# Tuning a helical minibinder against a transposase helix-turn-helix protein

The starting design is a 64-residue, three-helix minibinder that lays its third helix across the target, a putative transposase helix-turn-helix domain-containing protein from Moraxellaceae.

Target sequence: MILGHTIELAPNNKQATYFNKACGIARLAYNWALAEWQKQYQTDKNYRDEYQANGIEIDKTKLNSPNQFKLRKQLNSIKKQQFPFMAQVTKCSPQEAIIQLSKAFDNFFKGQAKYPQFRKKASTTNLA

Starting binder: SFERIVKIKSKELARMVREEGQLSSDEMKSFFQDIVDSTKGYGYSDSYIISNAKAYVVEYLMNQ

This is the structural model for those sequences.
């Protein structure tokens, strides 16, 4: 625990609380992005299956084609309604989490990493 | 059919990932090359084929 009477050169209780909130928000943004990326892949797969089964040319403009930029825009559009607590930290924290997920998928399909996994909450006992 | 080929090969990749935990770069490259080669006659671009395969792989792995 960091005491709140520390000098400017060391973290105080406000700084430690902010970092814990930022870590939690980054984890939630990462997990949201993973779930959404998977859902958008599934939707695109189903759309392609329908067109392939009918032998017609696909309309590529109807594909989600998920990437980090689309998901960052999407998160920003719903953040006030679904995740209002994200306003407690800099918006760079959830943006970085989505970039990390994009890299995780890239690395998986390059054979450089395992399939992306949902992140678990860090043990709260490590702060005591 | 194109869909059946992509589904069968993507399911096999997903099975290998579950058993091994991670595939090597060479194994992953071989998978994408094999699926493109096996579907050549259907007239789809490589990028479309690869995107389709990724979607099936994600579907098979997301439910583990």
């Amino acid at each position: 625990m960091i005491l709140g009477h520390t000098i400017e050169l060391a973290p105080n209780n406000k700084q430690a609380t902010y970092f814990n909130k930022a870590c939690g928000i980054a984890r939630l943004a990462y997990n949201w992005a993973l779930a959404e990326w998977q859902k958008q892949y599934q939707t695109d797969k189903n759309y392609r299956d329908e067109y392939q089964a009918n032998g017609i040319e696909i309309d590529k403009t109807k594909l989600n084609s998920p990437n980090q930029f689309k998901l960052r825009k999407q998160l920003n559009s719903i953040k006030k309604q679904q995740f209002p607590f994200m306003a407690q930290v800099t918006k760079c924290s959830p943006q970085e989490a989505i970039i990390q997920l994009s890299k995780a998928f890239d690395n998986f399909f390059k054979g450089q990493a395992k399939y992306p996994q949902f992140r678990k909450k860090a043990s709260t006992t490590n702060l005591a | 059919s194109f869909e059946r080929i992509v589904k069968i090969k993507s399911k096999e990749l997903a099975r290998m990932v579950r058993e091994e935990g991670q595939l090597s770069s060479d194994e992953m490259k071989s998978f994408f090359q094999d699926i493109v080669d096996s579907t050549k006659g259907y007239g789809y671009s490589d990028s479309y084929i690869i995107s389709n395969a990724k979607a099936y792989v994600v579907e098979y792995l997301m439910n583990q």

Helix 3 spans two kinds of surface. Binder Y48, S51, Y56 and E59 make polar contacts along a target helix bearing K45, R48, D49 and Q52. Binder K54, V57, V58 and L61 cover an aromatic patch formed by target Y41, F108, F109 and Y115, helped by V17, M28 and F32 from the binder's other helices. All complexes here are modeled, and the binding outcomes are predictions drawn from them, not measurements.

Each candidate is made from the incumbent, the best design so far, and compared with it.

## K7R/K54M

With K7R/K54M, predicted binding comes out far weaker than for the starting design. Binder K7 only grazes target D49, while K54 lies against target Y41 and F109. Methionine would seem to suit those rings, but the candidate has no reliable pose, so the loss goes unexplained.

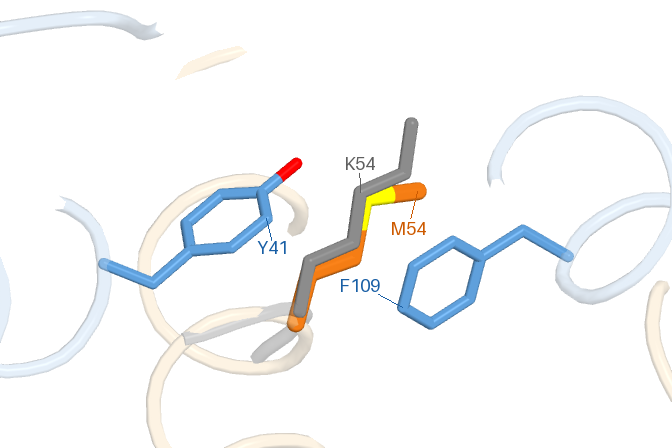
K54M laid onto the earlier pose, with the old side chain gray, the new one orange, and target Y41 and F109 blue. Each close-up shows one of several predicted models, with close polar atoms joined by dashes; the text follows the consensus of the predictions, so the two can differ.

## F32M/V58I

Once F32M/V58I is introduced, binding is expected to stay about level, and the incumbent stands. Binder M32 keeps the contact with target F109. The larger I58 gains target F105 but leaves Q38, and binder Y56 loses its hydrogen bond to target D49, so gains and losses may cancel.

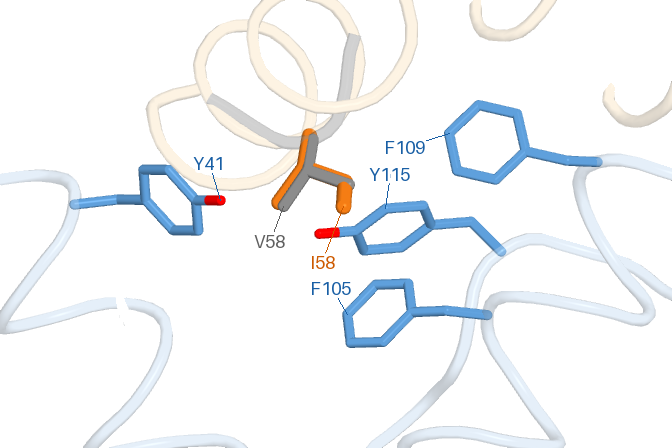
V58I near target Y41, F105 and F109, with the old binder laid onto the new pose.

## F2N/S51A/K54M/L61W

For F2N/S51A/K54M/L61W, predicted affinity is sharply down, and no dependable complex emerges. Alanine cannot make the hydrogen bond from binder S51 to target R48, and tryptophan may crowd the place L61 occupies against target F108 and Y115. K54M again accompanies a loss, though never alone.

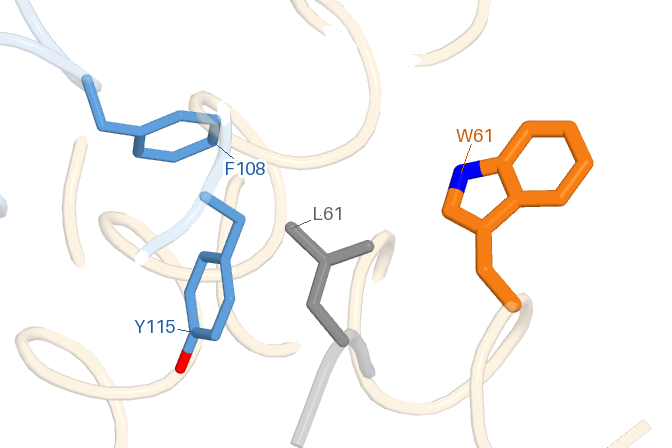
L61W laid onto the earlier pose beside target F108 and Y115.

## Q22M/K54E

With Q22M/K54E, computed binding comes out about equal to the incumbent's, and neither mutation is kept. In the binder's loop, M22 gives up a hydrogen bond to the target G111 backbone but lies along Q112, A113 and K114. Binder E54 leaves target Y41 yet still touches F109, suggesting that position 54 need not be positive.

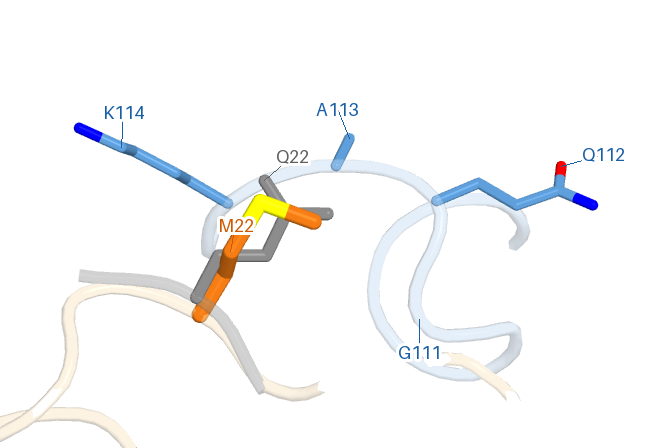
Q22M beside target G111, Q112, A113 and K114.

## M28D/F32L/Y48M/E59Y

Once M28D/F32L/Y48M/E59Y is in place, binding is expected to fall steeply. Binder M28 ordinarily rests on target F108, F109 and K110, where burying an aspartate is probably costly. The mutations also remove the groups that hydrogen-bond to target Q52 and pair with target K45. The new pose is too uncertain to interpret.

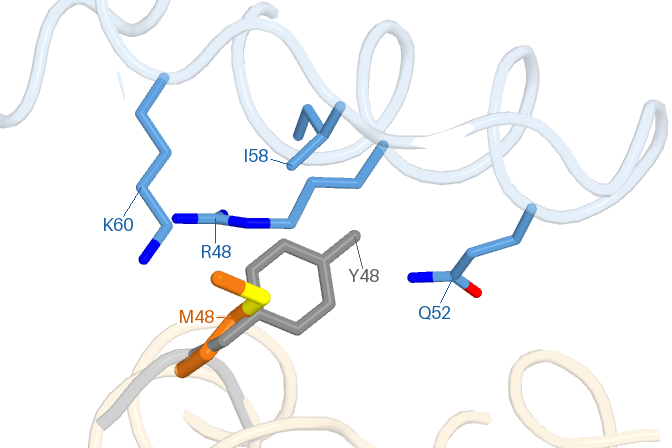
Y48M laid onto the earlier pose near target R48, Q52 and I58.

## V58I/E59F

For V58I/E59F, predicted affinity is up, making this the incumbent. Binder I58 again reaches target F105, while F59 trades a salt bridge with target K45 for packing against Q42 and K45. Added nonpolar contact may explain the gain, although V58I brought no net benefit alongside F32M.

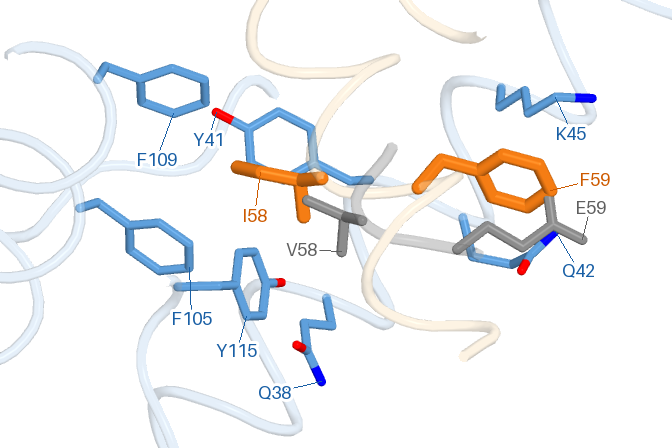
V58I/E59F among target Y41, Q42, K45, F105 and F109.

## S25H/Y48D/I58F/Y60W

With S25H/Y48D/I58F/Y60W, modeled binding comes out much weaker, with no trustworthy pose. Phenylalanine may be too large for the space binder I58 fills among target Y41, F105 and F109. Replacing binder S25 also puts its hydrogen bond to the target K110 backbone at risk.

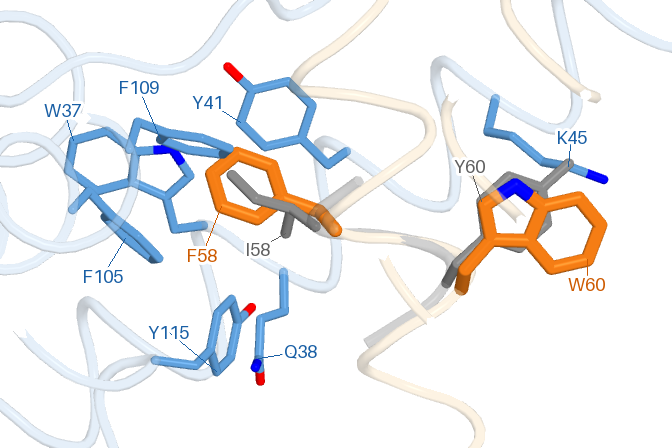
I58F/Y60W near target Y41, K45, F105 and F109.

## E3R/Q22R/N52H/I58V

Once E3R/Q22R/N52H/I58V is introduced, binding is expected to increase, and all four mutations carry forward alongside F59. Binder R3 now meets target D49, a better charge match than glutamate. Binder H52 lies against target K45 and R48 and hydrogen-bonds to D49, whereas asparagine only brushed R48. Binder R22 preserves glutamine's loop contacts. Since V58 lets go of target F105 and F109, the gain plausibly arises around D49.

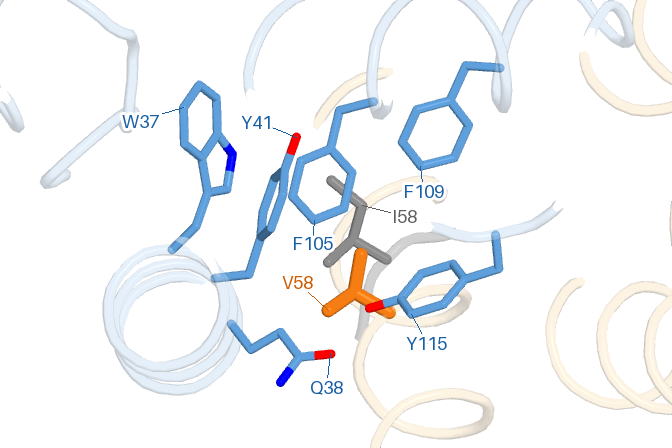
I58V among target Q38, Y41, F105 and F109.

## M28I/H52E/V57I/L61I

For M28I/H52E/V57I/L61I, predicted affinity is down. Binder E52 forms a salt bridge with target R48 but forfeits K45 and D49, and binder I28 no longer reaches target F108. The isoleucines at 57 and 61 keep their partners, so suspicion falls more on the first two mutations.

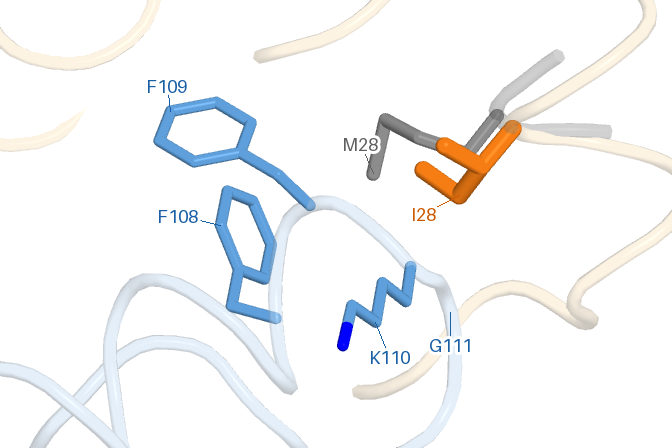
M28I beside target F108, F109 and K110.

## L23M/F32R/Y56V/L61F

With L23M/F32R/Y56V/L61F, predicted binding comes out far below the incumbent's, and the binder cannot be placed reliably. F32R introduces charge where a ring lay on target F109, and Y56V removes the hydroxyl that bonds to target D49. Either could be damaging.

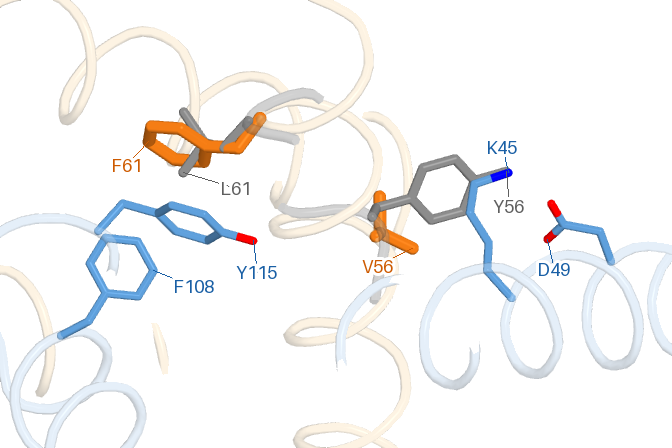
L61F/Y56V near target K45, D49, F108 and Y115.

## M28I/H52E/A55E/M62E

Once M28I/H52E/A55E/M62E is made, binding is expected to decrease greatly. There are new polar contacts: binder E52 and E55 both pair with target R48, and E62 hydrogen-bonds to target Q38 and Y115. But E55 sits near the like charge of target D44, and positions 28 and 52 again lose target F108 and D49. Repulsion and the cost of stripping water from carboxylates probably outweigh the new bonds.

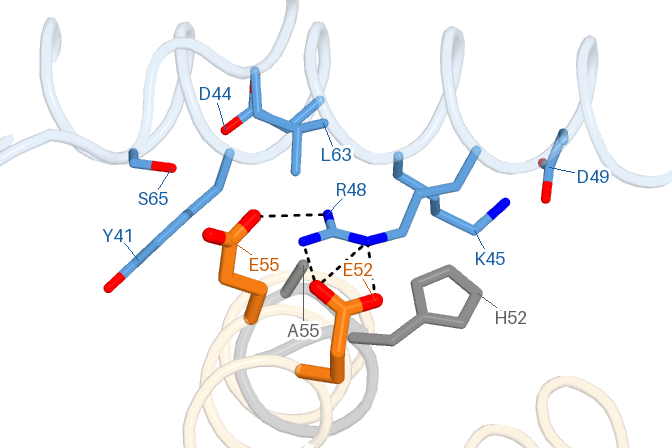
A55E/H52E among target Y41, D44, K45, R48 and D49.

## V57L/F59W

For V57L/F59W, computed affinity is down by a wide margin. Binder L57 still touches target F108 and F109, and W59 still touches target Q42 and K45. Binder H52 and A55 both come off target K45, hinting that the extra bulk shifts the helix, but the contacts hardly explain so large a loss.

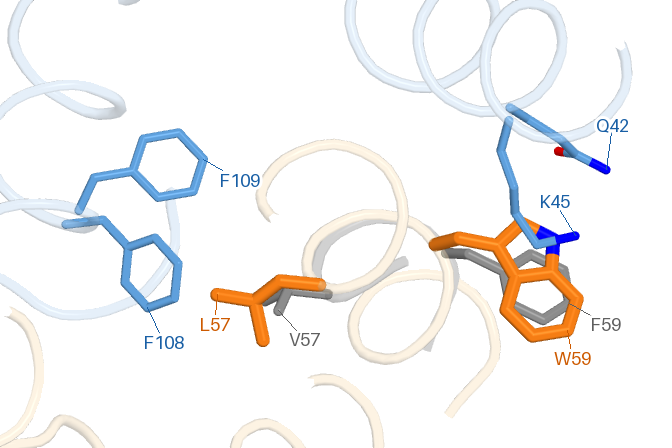
V57L/F59W against target Q42, K45, F108 and F109.

## G21Y/M28G

With G21Y/M28G, modeled binding comes out far weaker, and the pose is unresolved. M28G strips away a side chain covering target F108 and F109 and may loosen helix 2. The binder's loop may also need the flexibility of G21.

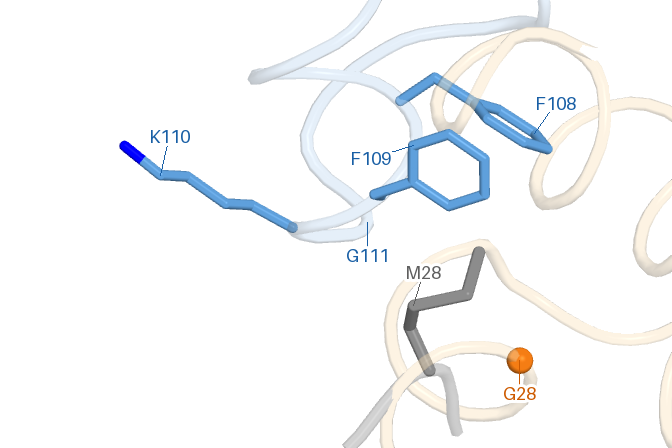
M28G laid onto the earlier pose beside target F108 and F109.

## V58I/F59E

Once V58I/F59E is introduced, binding is expected to rise, and this candidate becomes the incumbent. Binder I58 recovers target F105 and F109 while keeping Q38 and Y41, and E59 restores the salt bridge to target K45. Binder A55 and M62 also pick up target Q42. Phenylalanine at 59 thus appears dispensable, though the two mutations' contributions cannot be separated.

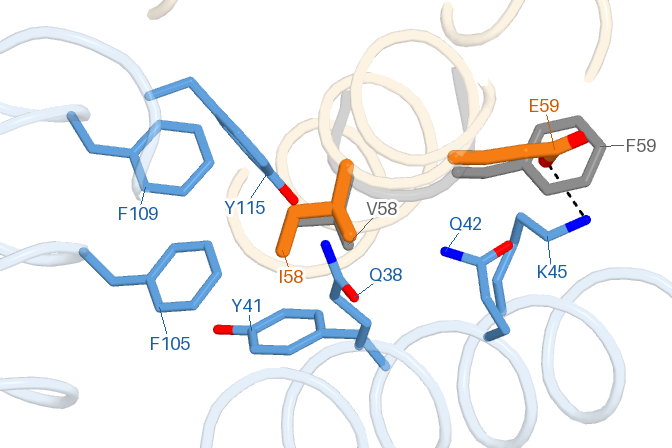
V58I/F59E among target Q38, Y41, Q42, K45, F105 and F109.

## S51K/V57N

For S51K/V57N, predicted affinity drops sharply. Binder position 51 scarcely meets the target either way, whereas N57 loses target F108 and leaves a polar amide against F109. That mismatch with the aromatic patch is the likelier cause.

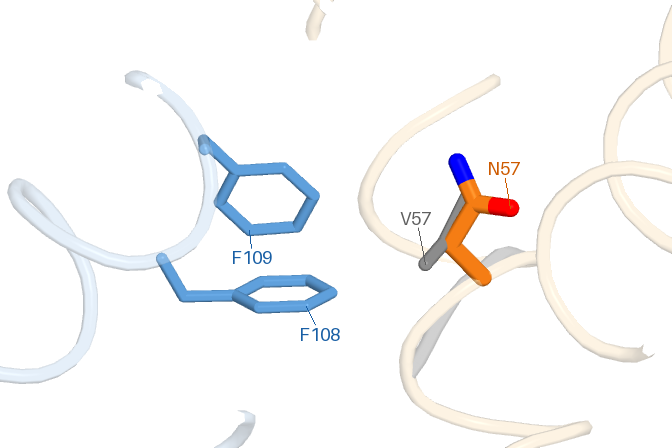
V57N against target F108 and F109.

## R3E/I58V

With R3E/I58V, computed binding comes out much weaker than for the incumbent. Binder position 3 turns negative and moves from target D49 to Q52, while V58 loses target F105. I58V was earlier part of an improvement that installed R3, so the charge reversal may matter, alone or together with the smaller side chain.

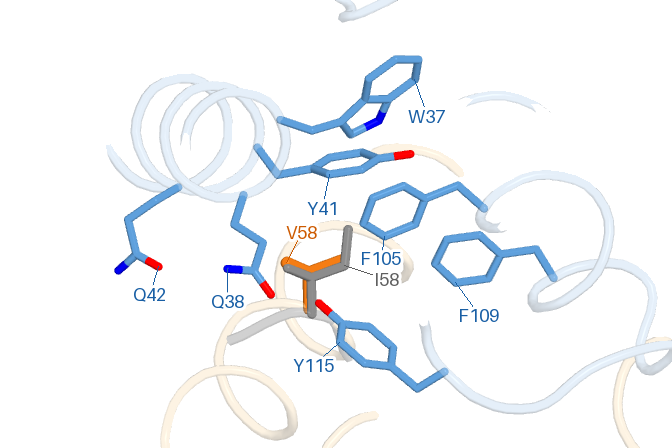
I58V near target Q38, Y41, F105 and F109.

## K54A/I58M

Once K54A/I58M is made, binding is expected to weaken greatly. The binder adopts a different pose, with A54 on target F19, A22 and C23, and M58 on target C23 and R27. Both positions previously held target F109, so changing them together may undo the fit at the original site.

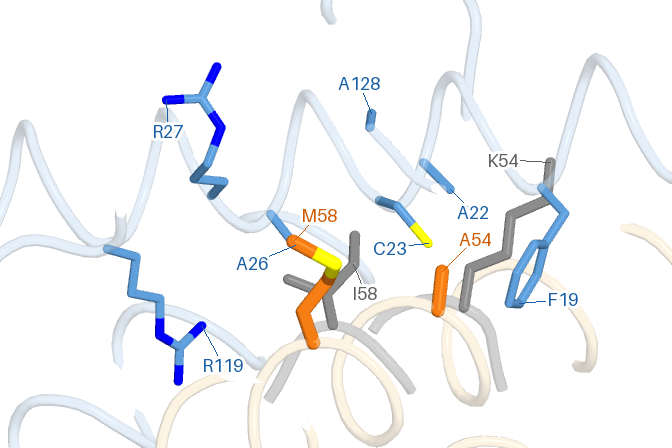
I58M/K54A near target F19, A22, C23 and R27, with the old binder laid onto the new pose.

## The resulting design

The best design is the incumbent established by V58I/F59E. It differs from the start by E3R/Q22R/N52H/V58I and is predicted to bind far more strongly.

Final binder: SFRRIVKIKSKELARMVREEGRLSSDEMKSFFQDIVDSTKGYGYSDSYIISHAKAYVIEYLMNQ

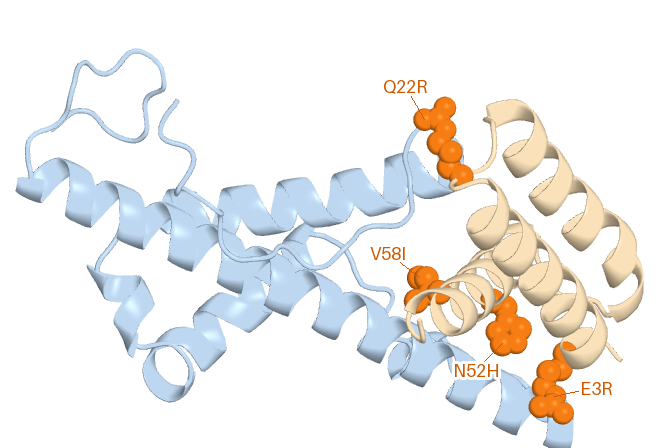
The final complex, with the target pale blue, the binder pale orange and the E3R/Q22R/N52H/V58I side chains as orange spheres.

## What this target wants

The predictions favor closely fitted nonpolar side chains on the target's aromatic patch: binder M28 and V57 on target F108 and F109, F32 on F109, and L61 on F108 and Y115. At binder position 58, valine is workable, but isoleucine also reaches target F105.

Along the target's polar helix, they favor binder R3 near target D49, hydrogen bonds from binder H52 and Y56 to that same aspartate, and a small A55. Binder position 59 can meet target K45 with either glutamate or phenylalanine.

Because the mutations always come in groups, the warnings are inferences. The predictions disfavor polar or charged replacements at binder positions 28, 32 and 57, removal of the M28 side chain, aromatic bulk at 58 or 61, and acids at 3, 52 or 55, near the target's own carboxylates.